The target is a rhodanese domain-containing protein from Abyssibacter.

Target sequence: MMATRRLRYWAALLAGLILCTACGSASDTPASVQQLGTQQAADAIARGVTTIDVRSEAEWAAGHVAGAQHVPVDAMSSTLPQLKLDPDAPVLLYCAAGGRASRAAETLRAAGFSRISVLKPGGFDTLRAAGVKTQQPGAGTPPN

Starting minibinder: SLSLAEISYILSPMEEGKAAFMEMYQELSERGELDEEEERILSDTYDDMNDNYFRTRPALLRAA

Computed backbone of the complex, before any changes:
């Protein structure tokens, strides 16, 4: 009687451990971060959603979404307070393919942002191909 | 030394390859045919292709 009760007790503990591990793994995926396709992201940009380009300086200089803010992914946590963004307002992140944008989204989520969207798969090139307006640094300055 | 036409000829396959790769990546993702590891590999591969392009293009233009 004691041995059979101990076996059931250990089996319940192991099952509980497995469930906790699975829940922990699922909890590592941000529920508040929404992945968008290119057209959904283009629509958000057209609605005036705050758009952040998390690509490198060289990529940004070669062209970026018009009106986007530039915050390289590795500088997001140090730069974010200086942007003075409303953490309850929607934010769209993009890069070249979506990976860097997803990493930047985790930084925003940890900082208390509640309405985060990421373009993935896709990025600047797919947004430009979809007709989103683009610009380059200094493009709006007329020559003398 | 390389001419601007020769530089364009070198860079054109890189641009085309990046575009074709992204198109396939998006298609596979839309079909739900990629797991998390495969998504990461494809995303990182595109970033590498993109980084190589942006290092190569200015270097060739400076050498012209």
């Amino acid at each position: 009687m004691m041995a059979t009760r101990r076996l059931r007790y250990w089996a319940a503990l192991l099952a509980g451990l497995i469930l906790c591990t699975a829940c922990g793994s699922a909890s590592d995926t941000p529920a508040s971060v929404q992945q968008l396709g290119t057209q959904q992201a283009a629509d958000a940009i057209a609605r005036g959603v705050t758009t952040i380009d998390v690509r490198s300086e060289a990529e940004w200089a070669a062209g970026h979404v018009a009106g986007a803010q530039h915050v390289p992914v590795d500088a997001m946590s140090s730069t974010l307070p200086q942007l003075k963004l409303d953490p309850d307002a929607p934010v769209l992140l993009y890069c070249a393919a979506g990976g860097r944008a997803s990493r930047a989204a985790e930084t925003l989520r940890a900082a208390g942002f509640s309405r985060i969207s990421v373009l993935k798969p896709g990025g600047f090139d797919t947004l430009r191909a979809a007709g989103v307006k683009t610009q380059q640094p200094g493009a709006g300055t007329p020559p003398n | 030394s390389l001419s601007l036409a020769e530089i364009s000829y070198i860079l054109s396959p890189m641009e085309e390859g990046k575009a074709a790769f992204m198109e396939m990546y998006q298609e596979l993702s839309e079909r739900g045919e990629l797991d998390e590891e495969e998504e990461r590999i494809l995303s990182d591969t595109y970033d590498d292709m993109n980084d190589n392009y942006f290092r190569t293009r200015p270097a060739l233009l400076r050498a012209a």

Every structure here is computed, and every statement about binding is a prediction drawn from a modeled interface, not a measurement.

We begin with M22Q and Y25A, both in the binder's first helix. The variant is predicted to bind much more weakly. In the starting design, Met22 lies against the target's Ala97, Gly122 and Thr126, and Tyr25 rests on the target's Pro121. With one made polar and the other cut short, no reliable complex emerges. Lost nonpolar packing is a likely cause, though we cannot divide the blame.

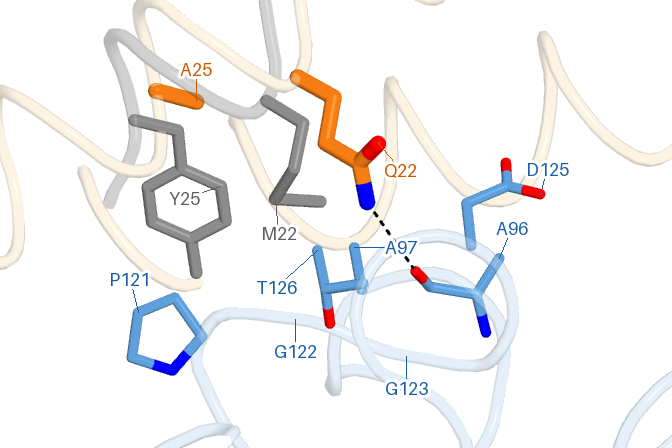
M22Q and Y25A near the target's Ala97, Pro121, Gly122 and Thr126, with old side chains gray, new ones orange and target residues blue. The close-ups each come from a single predicted structure, whose polar contacts are dashed; the text follows the consensus of the predictions, so the two can differ.

Step two makes Y46L, D47E and N50D in the second helix, and predicted binding is weaker. Leu46 still touches the target's Ala97 but loses the tyrosine's contact with Ala96 and its hydrogen bond to Asp125. Glu47 keeps a salt bridge to the target's Arg100. Asp50 replaces a hydrogen bond to the target's Glu59 with a negative charge close to both Glu59 and Asp125, which is probably unfavorable.

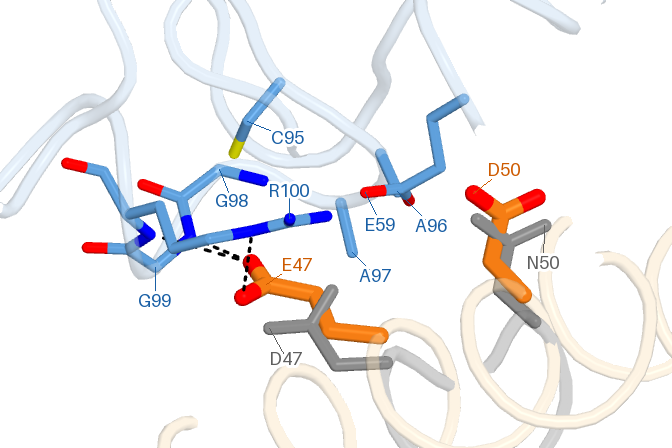
D47E and N50D beside the target's Glu59 and the stretch from Cys95 to Arg100.

Next come S8D and N50S. This design is predicted to bind more tightly, and it becomes the incumbent. Position 8 has no lasting target contact either way, while the shorter Ser50 preserves the hydrogen bond to the target's Glu59. Elsewhere, the binder's Glu39 now meets the target's Lys120, Ser43 meets Ala97, and Asp47 gains a hydrogen bond to the backbone of Ala96. Perhaps serine lets the second helix settle closer, but neither change is tested alone.

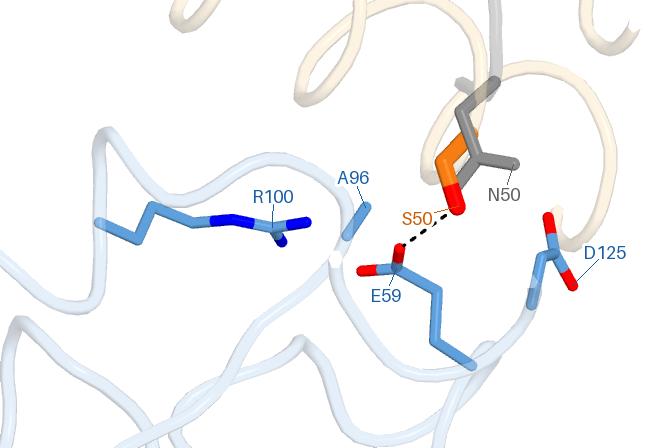
N50S among the target's Glu59, Ala96, Arg100 and Asp125.

With E15K and D47E, the model predicts much weaker binding. The incumbent's Asp47 forms a salt bridge with the target's Arg100 and hydrogen bonds to the backbone of Ala96, Ala97, Gly99 and Arg100. Its Glu15 has no regular partner. The variant cannot be placed with confidence, so contacts cannot tell us whether the charge reversal, the longer acid or their combination is responsible.

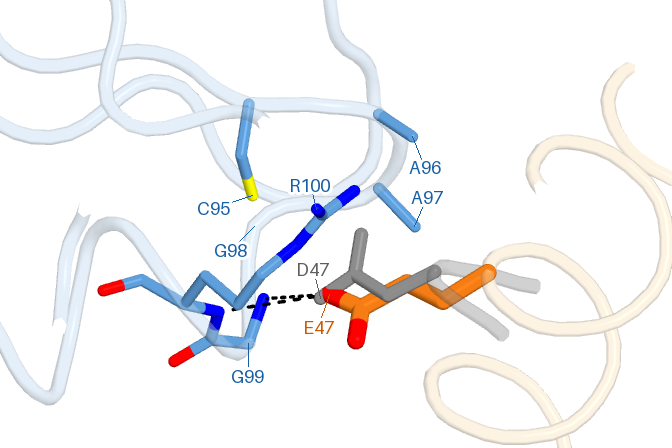
D47E at the target's Cys95 to Arg100 segment.

Step five is D47S alone, and it is predicted to bind more weakly. Ser47 only grazes the target, without the salt bridge to Arg100 or the backbone hydrogen bonds. Backbone amides at the start of a helix, like those around the target's Gly99, make a good home for a carboxylate. A small neutral hydroxyl appears to be a poor substitute.

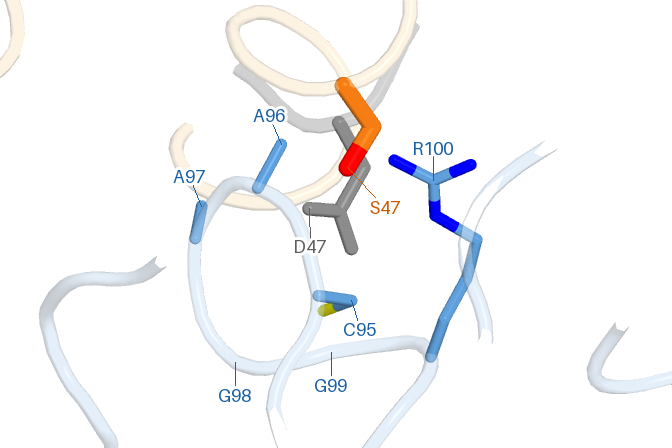
D47S facing target residues Cys95 through Arg100.

Now we take E39D, D47E and D51E together. Predicted binding again falls below the incumbent's. Asp39 gains a salt bridge to the target's Lys120, and Glu47 keeps the one to Arg100, with less backbone bonding. Glu51 loses the aspartate's hydrogen bond to the target's Ser56 while staying near the negative Glu59. The binder also shifts, bringing Met22 onto the target's Pro121 and taking Ser43 off Ala97. No single change can be blamed.

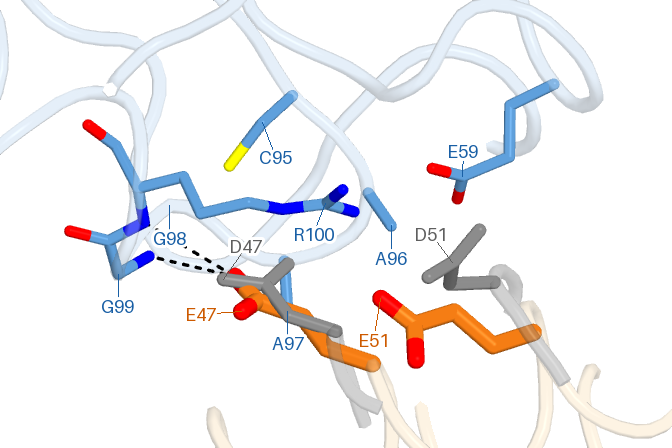
D47E and D51E with the target's Glu59 and Cys95 to Arg100.

Pairing D47E with S50D gives a design predicted to bind far more weakly. Glu47 still engages the target's Arg100, but the binder's Ser43 loses its contact with Ala97. Asp50 gives up the hydrogen bond to the target's Glu59 and sits close to both that acid and Asp125. We saw the same arrangement in step two, which suggests repulsion.

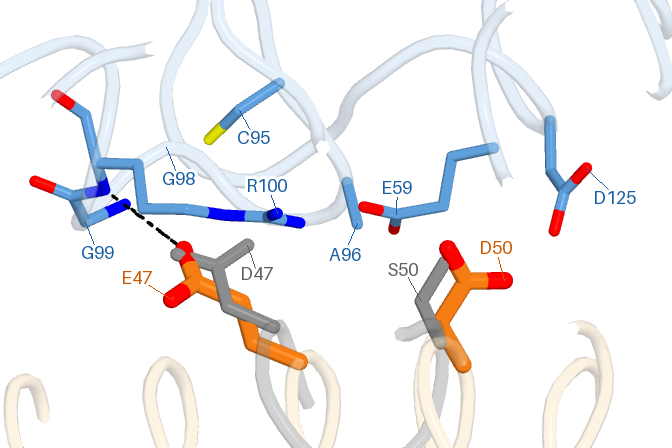
D47E and S50D near the target's Glu59, Gly99, Arg100 and Asp125.

Step eight introduces S43L and D47H. Much weaker binding is predicted, and the model finds no convincing placement. Leucine adds bulk where the binder's Ser43 fits against the target's Ala97, and histidine removes the negative charge that pairs with Arg100. Crowding and a lost salt bridge are both plausible explanations.

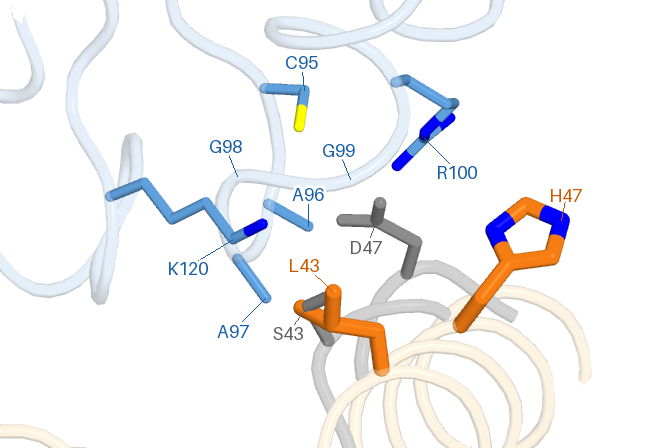
S43L and D47H with the target's Ala97, Arg100 and Lys120.

The combination K18H, M22V and Y46V is predicted to bind far more weakly than the incumbent. Before the changes, Lys18 and Tyr46 both bond to the target's Asp125, while Met22 and Tyr46 both cover Ala97. Afterward there is no dependable complex to inspect. Valine is short and less suited to helices, so it may fail to fill the space of either larger residue.

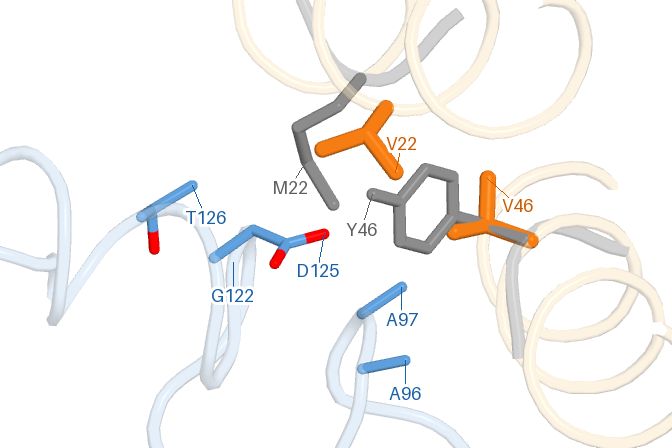
M22V and Y46V around the target's Ala96, Ala97, Gly122, Asp125 and Thr126.

For D44R with Y53D, the prediction is much weaker binding, with the binder's placement uncertain. In the incumbent, Asp44 forms a salt bridge with the target's Arg103, so an arginine could turn attraction into repulsion. The binder's Tyr53 has no persistent target contact, but replacing it with an acid might disturb the binder's own helix.

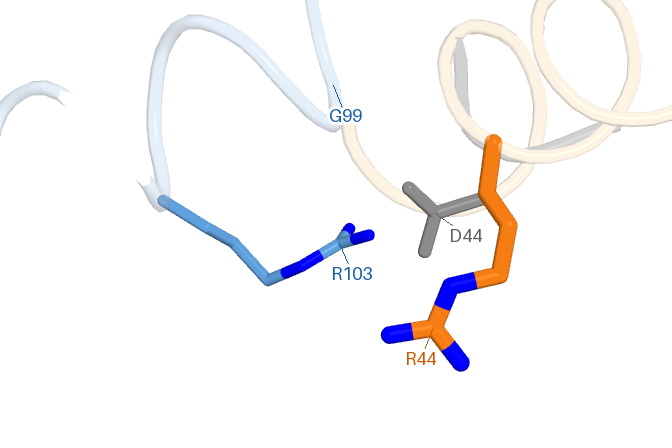
D44R near the target's Gly99 and Arg103, with the variant overlaid on the earlier design's pose.

Step eleven tries E15D and Y53M, and the design is predicted to bind more weakly. Neither binder position holds a steady contact with the target, before or after. The contacts leave this result unexplained.

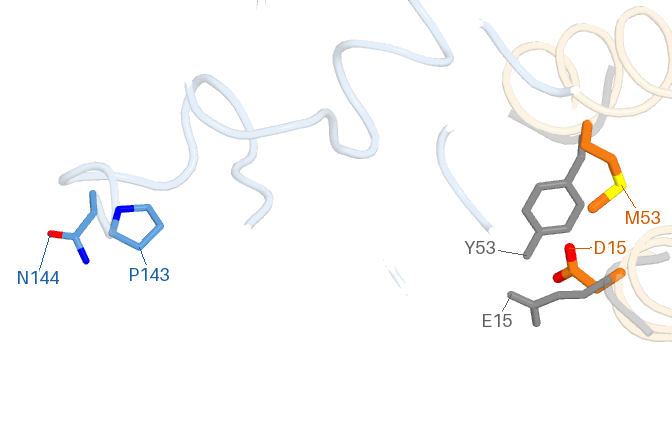
E15D and Y53M with the target's Pro143 and Asn144.

Then M22Q returns by itself. Predicted binding weakens. Methionine packs against the target's Ala97, Gly122 and Thr126, whereas glutamine only brushes Ala96, Asp125 and Thr126. The binder's Gln26 also loses its hydrogen bond to the backbone of the target's Pro121. The two side chains are similar in length, so methionine's nonpolar character seems to be what this patch favors.

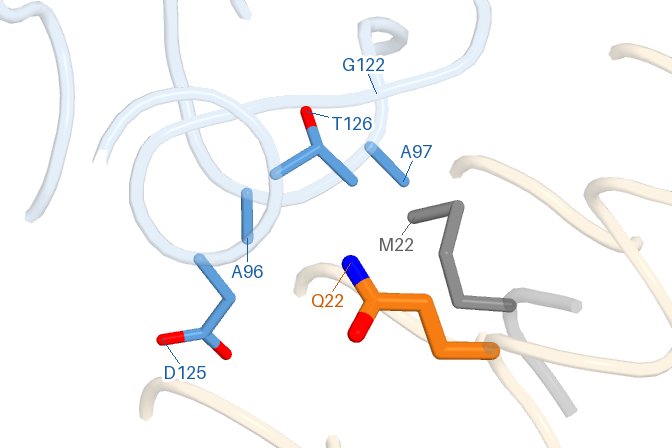
M22Q beside the target's Ala96, Ala97, Gly122, Asp125 and Thr126.

Step thirteen combines G17E, E39D and F54A. The result is predicted to bind more tightly and takes over as the incumbent. Asp39 turns a simple contact with the target's Lys120 into a salt bridge. Ala54 still touches the target's Ala58 and Glu59, although it no longer reaches Ala62. Glu17 stays clear of the target but may steady the first helix better than glycine. Any of these could contribute, and the same salt bridge was not enough in step six.

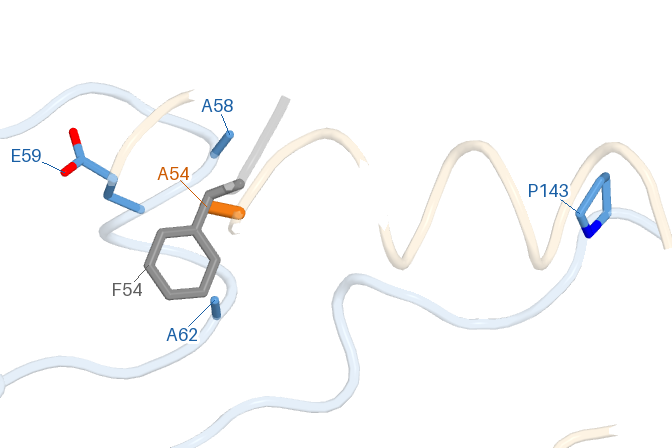
F54A with the target's Ala58, Glu59, Ala62 and Pro143.

On this background we try D47E alone, and predicted binding is essentially unchanged. Glutamate keeps the salt bridge to the target's Arg100 and bonds to the backbone of Gly98, Gly99 and Arg100 instead of Ala97. The binder's Arg55 also comes to rest on the target's Ala58. Either acid seems to serve here, which cautions us against blaming earlier losses on D47E alone. The incumbent keeps its aspartate.

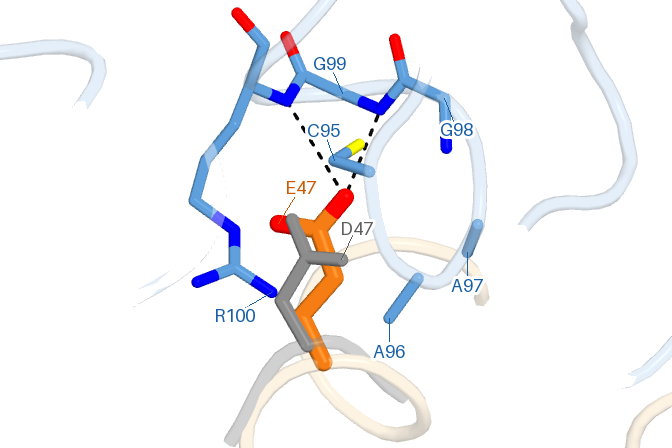
D47E against the target backbone from Cys95 to Arg100.

With A54L and R55E, the binder is predicted to hold much more weakly. Leu54 touches the target's Glu59 but not Ala58, and Glu55 loses the arginine's faint contact with Ala58. The binder shifts, so Ser50 loses its hydrogen bond to the target's Glu59, and Asp47 loses its bond to the Ala97 backbone and its packing on Arg100. Size alone is an unlikely explanation, since the larger phenylalanine fitted at 54 earlier. Leucine's shape, or added negative charge near Glu59, may matter.

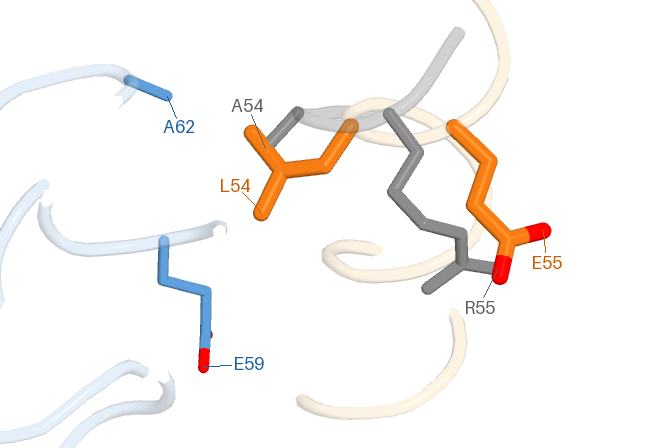
A54L and R55E near the target's Glu59 and Ala62, with the old binder overlaid on the new pose.

Step sixteen makes a single change, K18M. It is predicted to bind more tightly and is carried forward. Lys18 forms a salt bridge with the target's Asp125, which Met18 hardly touches, so the contacts do not account for the gain. One possibility is that the bridge repays too little of the cost of taking two charges out of water.

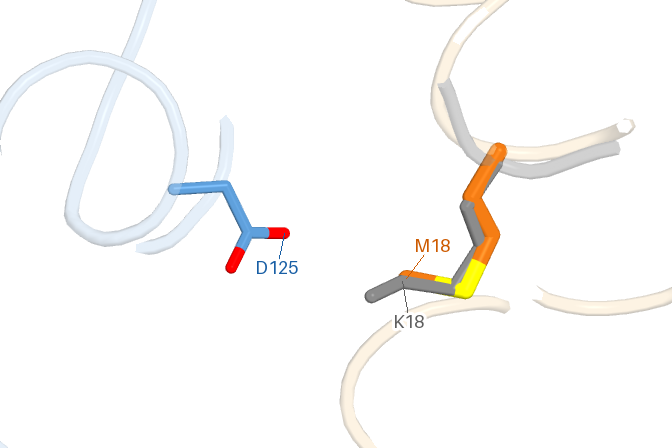
K18M next to the target's Asp125.

From there, M22Q, D39E and S50Y lead to far weaker predicted binding and no trustworthy complex. The changes affect the binder's packing on the target's Ala97, Gly122 and Thr126, its salt bridge to Lys120 and its hydrogen bond to Glu59. We have already seen a predicted cost for Gln22, and a tyrosine may be too large for position 50.

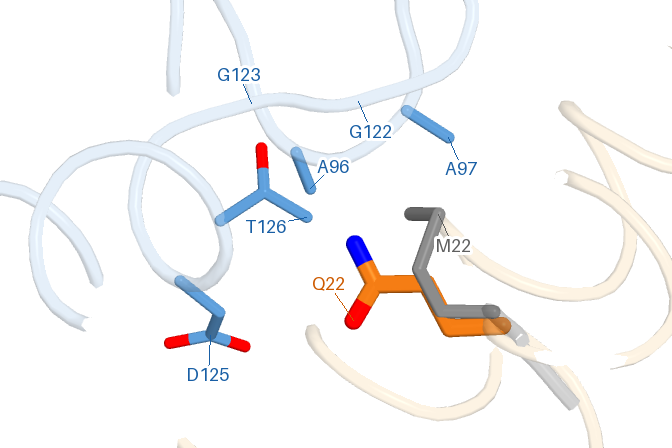
M22Q near the target's Ala97, Gly122 and Thr126, with the variant overlaid on the earlier design's pose.

Step eighteen brings Y25M, D44Q and Y46H, a set predicted to bind much more weakly. Met25 leaves the target's Pro121 and only skims Ala97. His46 still lies on the target's Ala96 and Ala97 but lacks the hydrogen bond to Asp125. Position 44 now has no stable partner with either residue. The binder moves, and Gln26 and Asp47 lose hydrogen bonds to the target's backbone, hinting that the tyrosines help to seat both helices.

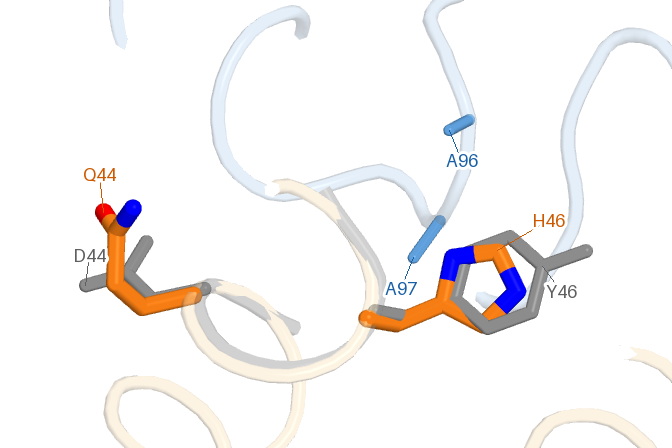
Y46H and D44Q with the target's Ala96 and Ala97, the old binder overlaid on the new pose.

With D47E and D51E, the variant is predicted to bind about as tightly as the incumbent, which stays. Glu47 again pairs with the target's Arg100 and the backbone leading up to it. Glu51 loses the hydrogen bond to the target's Ser56 and remains near Glu59, so that bond appears dispensable here.

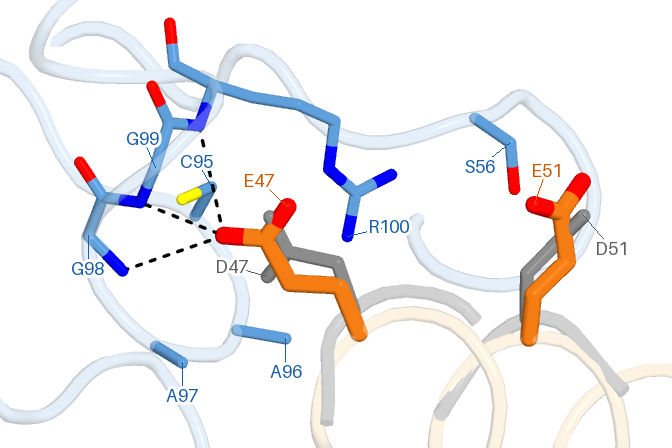
D47E and D51E alongside the target's Ser56 and Cys95 to Arg100.

The best design is therefore the one from step sixteen, carrying S8D, G17E, K18M, E39D, N50S and F54A. Its interface is modeled with confidence, and it is predicted to bind far more tightly than the starting design.

Final sequence: SLSLAEIDYILSPMEEEMAAFMEMYQELSERGELDEEEDRILSDTYDDMSDNYARTRPALLRAA

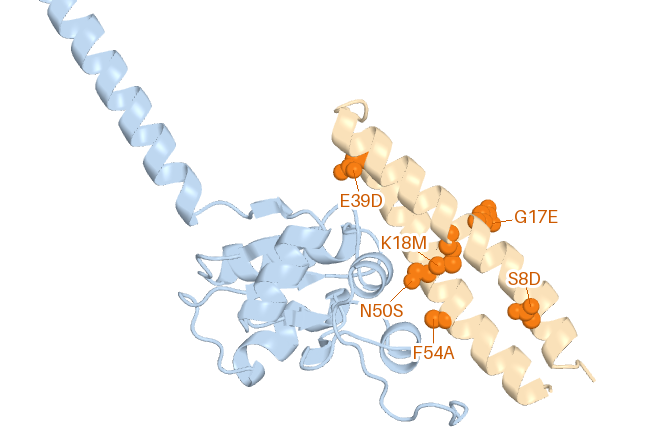
The final complex, with the target pale blue, the binder pale orange and side chains that differ from the start as orange spheres.

So what does this target want? On the binder's first helix, the predictions favor nonpolar Met22 against the target's Ala97, Gly122 and Thr126, and methionine over lysine at 18. The binder's Tyr25, Gln26 and Ser29 gather around the target's Pro121.

On the second helix, they favor an acid at 47, aspartate or glutamate, to meet the target's Arg100 and the nearby backbone. Evidence from combined changes also supports Tyr46 reaching the target's Asp125, a small residue at 43 against Ala97, and a small, neutral hydrogen-bond donor at 50 for Glu59. Aspartate at 39 pairs with the target's Lys120, and alanine suffices at 54.

The predictions argue against glutamine at 22 and against removing the charge at 47. Less directly, they warn against replacing Tyr25 or Tyr46, or placing an acid at 50, between the target's Glu59 and Asp125.